The target was the RNA-binding protein KhpA, from the Terrabacteria group.

Target sequence: MAIVDPGFDDVDAGEPDEREPEPQPSEAGEGTASGAPVEELRGLVLYLAGNLVDDPEGVDVEAQQRGAAVHLTLRVPADELGKVIGRQGRIARAIRTAVTIAGARSNLRASLDIEG

Starting minibinder sequence: NNIDIEKVDVASMTAEELEAFIKKFIEEAKEEGYERGETIIYTAGLAAAHPDIDINYVMKLVKEAFP

Computed backbone of the complex, before any changes:
């Protein structure tokens, strides 16, 4: 006699992943402690640059981590570089300061290059 | 000008102290002729360094001060 197992091919609906509904713009960087803080720094630089340029789609940020040192590279279109550098480099200095401050919270030494 | 964000010890501040500092910074930056962009960036960086600061709130404050 075959056992009729109702509903086994229709298992419970996939639970939404257990993503905590956190009010932060970071991606889910679970699994590696250094991965999540680095992604938060990358997201911060993307957020900052997006507030400065007219075309956020042209902005890219890369992050490379070596131990506690994190090197971020912000790339913007050449015609928007001045918006990110600012008069006398004041905006670029502010971005580097923000990155340093935010990195220190996670015990990371963050640095930033800006390229266009 | 003499606002030295790089010397601010954010890790030792409460959220209330840091919010007050941010509001004072925004006011002084407006008086000193800071660019809107750099003021926004400094404000966001300070807010990101403290988990209890509502970044959306302080970004609203700086954008109202620098329309």
């Amino acid at each position: 006699m075959a056992i009729v197992d109702p509903g086994f091919d229709d298992v419970d609906a996939g639970e939404p992943d257990e993503r905590e509904p956190e009010p932060q713009p970071s991606e889910a960087g679970e699994g590696t402690a250094s991965g999540a803080p680095v992604e938060e720094l990358r997201g911060l630089v993307l957020y900052l640059a997006g507030n400065l340029v007219d075309d956020p789609e042209g902005v890219d940020v890369e992050a490379q981590q070596r131990g506690a040192a994190v090197h971020l590279t912000l790339r913007v279109p050449a015609d928007e570089l001045g918006k990110v550098i600012g008069r006398q480099g004041r905006i670029a200095r502010a971005i580097r300061t923000a990155v340093t401050i935010a990195g220190a919270r996670s015990n990371l030494r963050a640095s930033l290059d800006i390229e266009g | 000008n003499n606002i030295d964000i790089e010397k601010v010890d954010v890790a030792s501040m409460t959220a209330e102290e840091l919010e007050a500092f941010i509001k004072k910074f925004i006011e002084e930056a407006k008086e000193e002729g800071y660019e809107r962009g750099e003021t926004i960036i400094y404000t966001a960086g300070l807010a990101a360094a403290h988990p209890d600061i509502d970044i959306n709130y302080v970004m609203k404050l700086v954008k109202e001060a620098f329309p």

All structures and binding outcomes here are computed predictions, with no measured affinities behind them.

## Design 1: A48G and M59F

In the starting binder, the first parent, Ala48 in helix 2 rested against target Leu44, and Met59 in helix 3 against target Tyr47. Changing them together seemed to hurt predicted binding badly. No reliable pose emerged. Glycine can destabilize a helix and phenylalanine needs room for its rigid ring, so either could have been responsible.

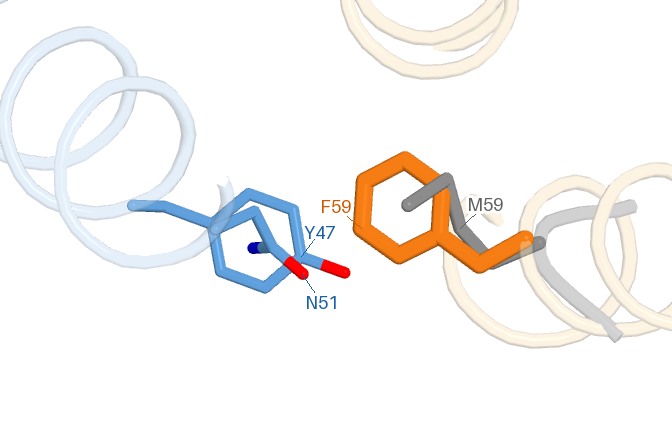
M59F overlaid on the parent's pose near target Tyr47 and Asn51, with the old side chain gray, the new one orange and target residues blue. Only one of the repeated predictions is pictured each time, with dashes for its possible hydrogen bonds; the text follows the consensus of the predictions, so the two can differ.

## Design 2: E35R and A48V

Binder Glu35, in a loop, formed a salt bridge with target Arg87, while binder Ala48 touched target Leu44. The predicted consequence was greatly weakened binding. The binder could not be placed with confidence. Charge reversal may have turned attraction into repulsion, though valine's branched side chain also suits helices poorly.

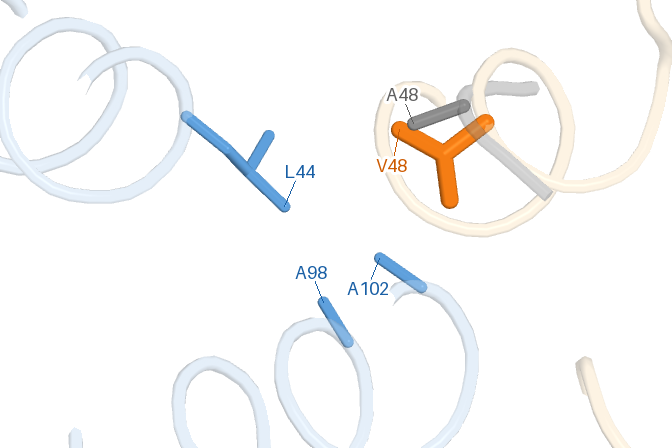
A48V beside target Leu44, Ala98 and Ala102.

## Design 3: I40M and D52K

Neither binder Ile40, in helix 2, nor Asp52, in the following loop, had a steady target contact. The pair amounted to a predicted upgrade to binding, and this design became the parent.

Met40 reached target Asn51 and Leu52, while binder Lys52 made no lasting contact. Binder Ile41 added target Ile91 to its neighbors and binder Ile55 met target Tyr47, though binder Lys63 lost its hydrogen bond to target Asn51. Broader hydrophobic packing may have helped, but neither change could be credited alone.

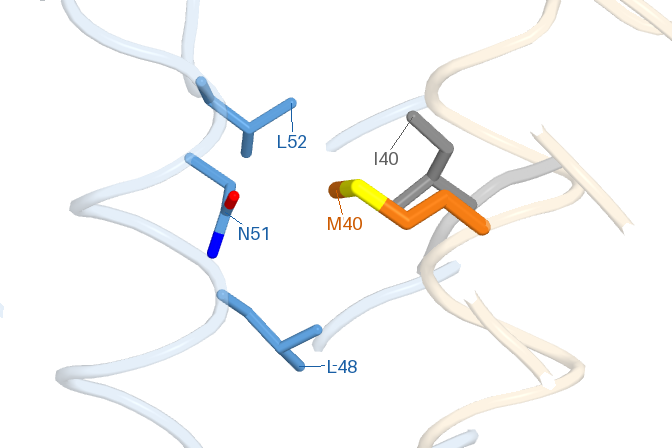
I40M beside target Leu48, Asn51 and Leu52.

## Design 4: E6H, V10M, E38W and I55Y

In the binder's opening loop, Glu6 hydrogen-bonded to target Thr97 and Val10 grazed target Ile101. Binder Glu38 in helix 2 lay against target Arg90, and binder Ile55 in helix 3 against target Tyr47. Modeling suggested that these changes greatly loosened binding relative to the parent. There was no trustworthy pose to inspect. Losing two acids near an arginine-rich surface and adding bulky rings were both plausible causes.

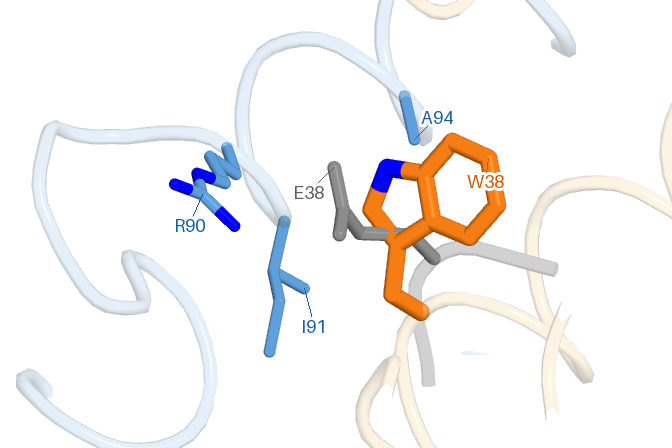
E38W beside target Arg90, Ile91 and Ala94.

## Design 5: I55L

Binder Ile55 packed against the ring of target Tyr47. With leucine there, the binder was predicted to grip better, and the change was kept. Leu55 touched the same tyrosine, so the contacts did not explain the gain. Leucine branches farther from the backbone and favors helices more, which may have improved the fit.

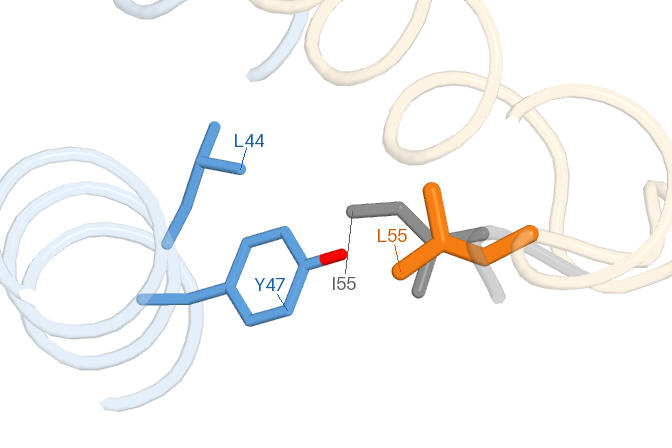
I55L beside target Leu44 and Tyr47.

## Design 6: I5V and Y42K

Binder Ile5, in the opening loop, brushed target Thr97 and Ile101, while binder Tyr42 in helix 2 covered target Ala94 and Thr97. The main point about this pair was that it weakened the predicted interaction.

Val5 kept the light contacts, but Lys42 held only Ala94, and binder Ile41 lost target Ile91. New hydrogen bonds, from binder Glu35 to the backbone of target Arg87 and from binder Asn56 to target Tyr47, did not compensate. Losing the ring's broad surface was a likely cause, although I5V may have contributed.

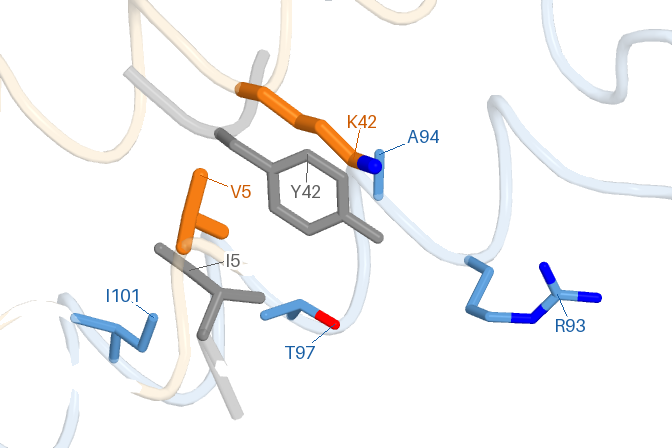
Y42K and I5V near target Arg93, Ala94, Thr97 and Ile101.

## Design 7: M40K

Binder Met40 lay against target Asn51 and Leu52. Replacing it seemed not to matter for predicted binding, and the parent stayed. Lys40 made no steady target contact, which suggested that methionine's packing was dispensable and had not by itself driven the gain in design 3.

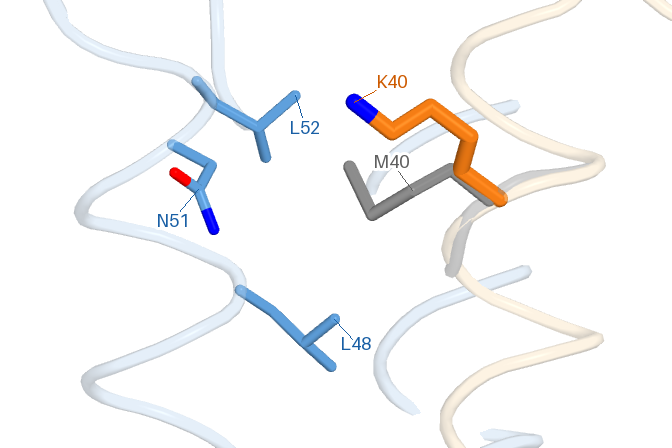
M40K beside target Leu48, Asn51 and Leu52.

## Design 8: E6M

In this parent, binder Glu6 formed a salt bridge with target Arg93, besides touching and hydrogen-bonding to target Thr97. The computed consequence of the change was weakened binding. Met6 packed against target Thr97, Thr100 and Ile101, and binder Ile5 settled against Thr97, but both polar bonds were gone. The extra packing apparently could not replace what the carboxylate supplied.

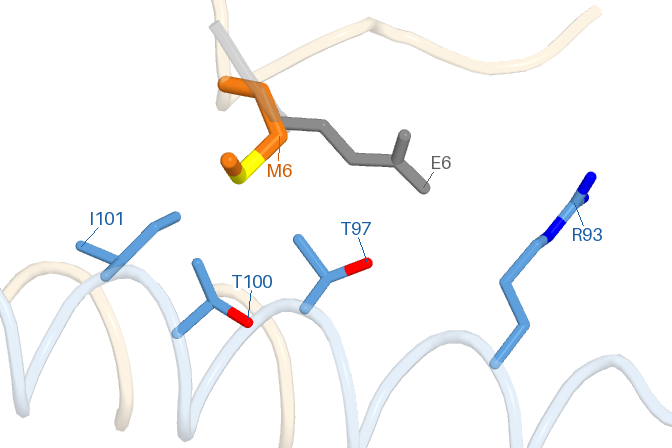
E6M among target Arg93, Thr97, Thr100 and Ile101.

## Design 9: E38R and A44P

Within binder helix 2, Glu38 lay against target Arg90 and Ile91, and Ala44 lightly touched target Leu44 and Leu48. These changes were a severe downgrade to predicted binding. No dependable pose was found. Proline could have broken the helix, and arginine could have been repelled by target Arg90.

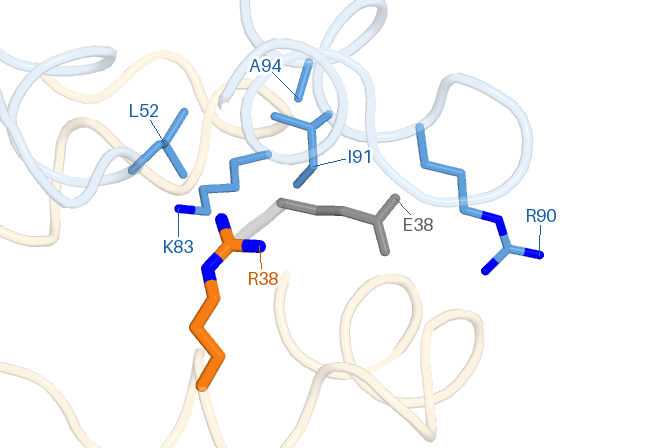
E38R overlaid on the parent's pose near target Arg90, Ile91 and Ala94.

## Design 10: I5Q and A44N

Binder Ile5 skimmed target Thr97 and Ile101, and binder Ala44 skimmed target Leu44 and Leu48. The model suggested much looser binding than the parent's, and it left the pose uncertain. Both changes put polar amides beside largely nonpolar surfaces, where they may have shed water without finding hydrogen-bond partners.

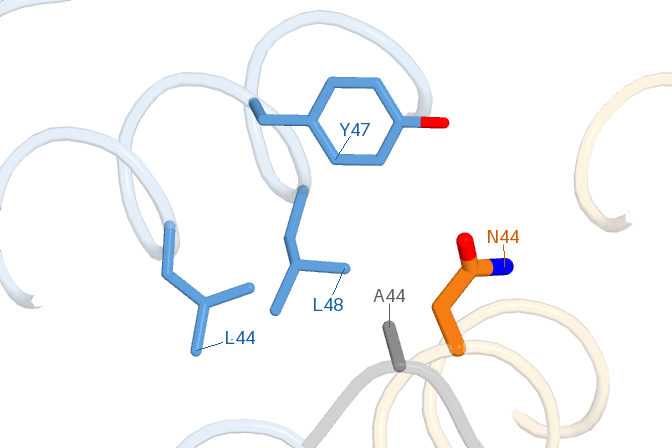
A44N beside target Leu44, Tyr47 and Leu48.

## Design 11: E6R, I41L, L46D and H50Y

Binder Glu6 bonded to target Arg93 and Thr97, and binder Ile41 in helix 2 nestled among target Leu48, Leu52, Ile91, Ala94 and Ile95. Binder Leu46, in the same helix, grazed target Ile101, and binder His50, just beyond it, grazed target Arg105. With these changes, the binder was expected to grip far worse. No credible pose remained. Reversing a charge, reshaping a central side chain or putting an acid beside hydrophobic surface could each have contributed.

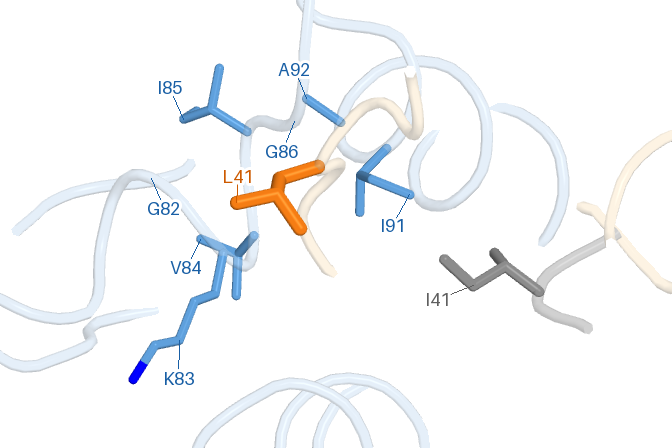
I41L overlaid on the parent's pose, with target Gly82 through Gly86, Ile91 and Ala92.

## Design 12: M59F

Binder Met59 now made only slight contact with target Tyr47. What mattered about this single change was that it sharply weakened the predicted interaction.

Phe59 packed against Tyr47 and binder Ile5 gained target Thr97, but binder Leu55 lost its hold on the tyrosine. The ring seemingly displaced a better partner. M59F might therefore have been enough to account for the result of design 1.

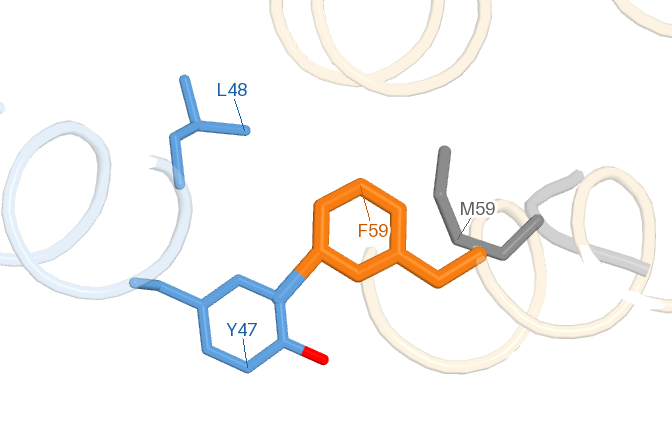
M59F beside target Tyr47 and Leu48.

## Design 13: E19K, E35D, Y42R and A48K

Binder Glu19 in helix 1 had no steady target contact, while binder Glu35 paired with target Arg87. Binder Tyr42 covered target Ala94 and Thr97, and binder Ala48 brushed target Leu44 and Ala102. The combination seemed to hurt modeled binding severely.

Lys19 stayed clear of the target, Asp35 only grazed target Ile91, Arg42 only grazed target Ala94, and Lys48 lay against target Leu44. Binder Asn56 gained a hydrogen bond to target Tyr47, but binder Ile41 lost target Ile91. The missing salt bridge and ring packing probably contributed, though neither was tested alone.

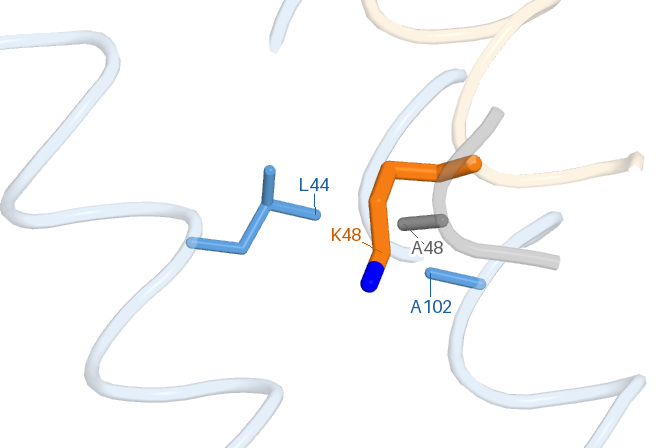
A48K beside target Leu44 and Ala102.

## Design 14: D9N and G37E

Binder Asp9, in the opening loop, had no stable target contact, and binder Gly37 in helix 2 just reached target Ile91. The predicted consequence was strengthened binding, making this the new parent. Asn9 and Glu37 had the same contacts as the residues they replaced, leaving the gain unexplained. Glutamate may have steadied the helix or complemented the target's nearby arginines.

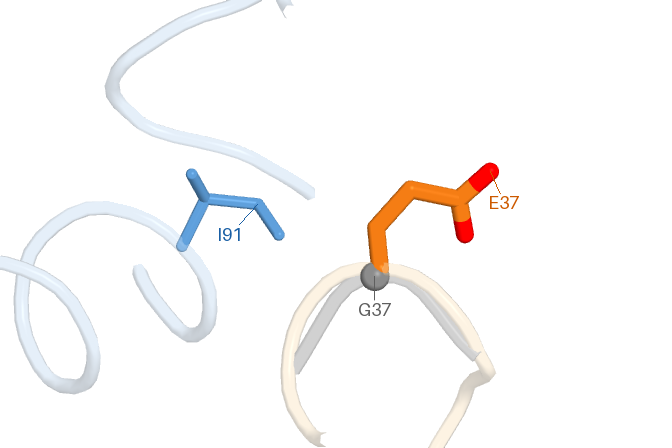
G37E beside target Ile91, with the old binder overlaid on the new pose.

## Design 15: Y34F

Binder Tyr34, in the loop before helix 2, had no steady contact with the target. The change was neutral for predicted binding and was not kept. Phe34 also stayed off the interface, so the missing hydroxyl presumably cost little.

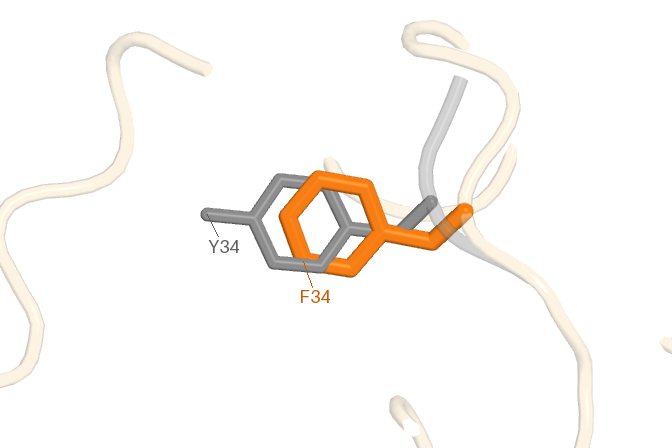
Y34F, with no target residue close enough to be drawn.

## Design 16: I5L, V10I, K63R and P67Q

Binder Ile5 now packed against target Ile101, which binder Val10 only brushed. Binder Lys63 in helix 3 and the terminal Pro67 had no lasting target contacts. The modeled complex suggested tighter binding than the parent's, and all four changes were carried forward.

The pose shifted. Leu5 spanned target Thr97 and Ile101, Ile10 pressed against Ile101, and binder Glu6 reached target Thr100. Arg63 and Gln67 made no steady contacts. Fuller coverage of Ile101 was a plausible reason, although no change was isolated.

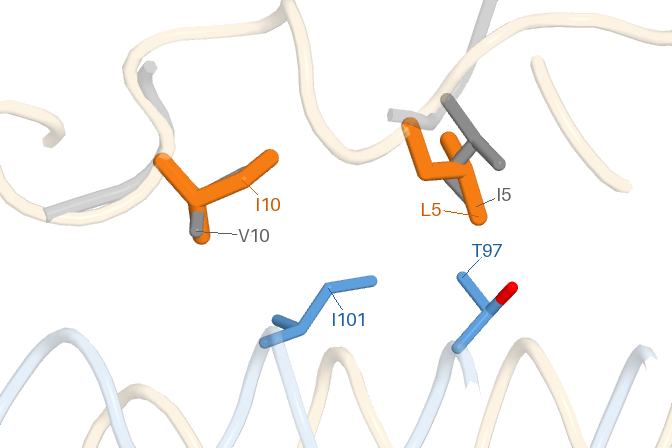
I5L and V10I beside target Thr97 and Ile101, with the old binder overlaid on the new pose.

## Design 17: K60R

Binder Lys60 in helix 3 made no consistent target contact. With arginine there, the binder was predicted to grip about as well, and the parent was retained. Arg60 likewise stayed clear of the target, as seemed reasonable for a swap that preserved charge outside the interface.

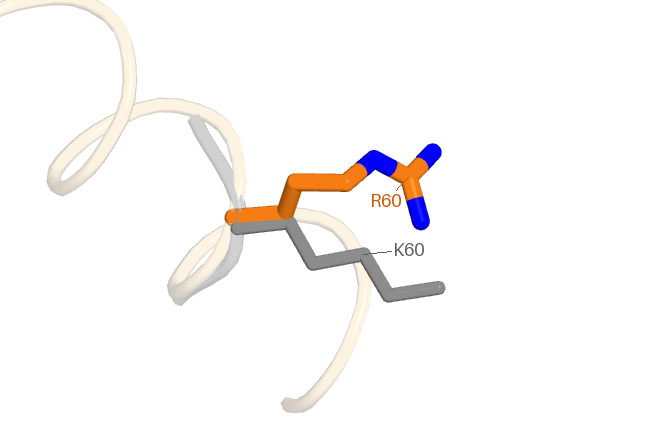
K60R, with no target residue near enough to be shown.

## Design 18: A48M and V58A

Binder Ala48 rested on target Leu44, while binder Val58 in helix 3 had no steady target contact. The pair left the predicted strength of the interaction essentially alone and was not adopted. Met48 still touched Leu44 in a shifted pose, and Ala58 stayed off the target. Position 48 could apparently accept a longer, flexible side chain, at least alongside V58A.

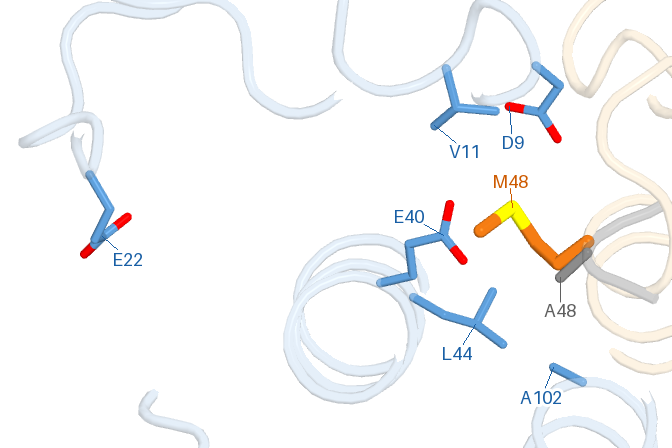
A48M near target Glu40, Leu44 and Ala102.

## What the target wanted

The best binder was design 16, with far better predicted binding than the start and a confidently modeled interface. It carried I5L, D9N, V10I, G37E, I40M, D52K, I55L, K63R and P67Q.

Final sequence: NNIDLEKVNIASMTAEELEAFIKKFIEEAKEEGYEREETMIYTAGLAAAHPKIDLNYVMKLVREAFQ

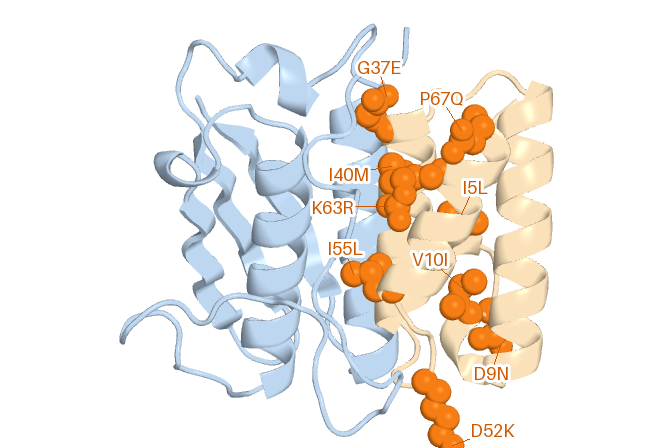
The final complex, with the target pale blue, the binder pale orange and side chains that differ from the start as orange spheres.

The predictions favored a hydrophobic center on binder helix 2. Ile41 sat among target Leu48, Leu52, Ile91, Ala94 and Ile95, the ring of Tyr42 covered target Ala94 and Thr97, and Ala48 met target Leu44. On one flank, aliphatic binder Leu5, Ile10 and Leu46 surrounded target Ile101. On the other, binder Leu55, preferred over isoleucine, packed against target Pro23 and Tyr47.

At the edges, the predictions favored glutamates. In the final pose, binder Glu35 formed a salt bridge with target Arg90, binder Glu38 lay against that arginine, and binder Glu37 touched target Leu52. Binder Glu6 had outperformed methionine, though it ended up packing against target Thr100 without its earlier polar bonds. Target Arg105 hydrogen-bonded to the backbone of binder Ala11 and Ala49 and rested against binder His50.

The clearest changes to avoid were phenylalanine at binder position 59 and methionine at 6, each unfavorable alone in the models. With less certainty, since they came in combinations, the predictions also argued against positive charges at binder positions 6, 35, 38 and 42, and against proline or asparagine in place of binder Ala44.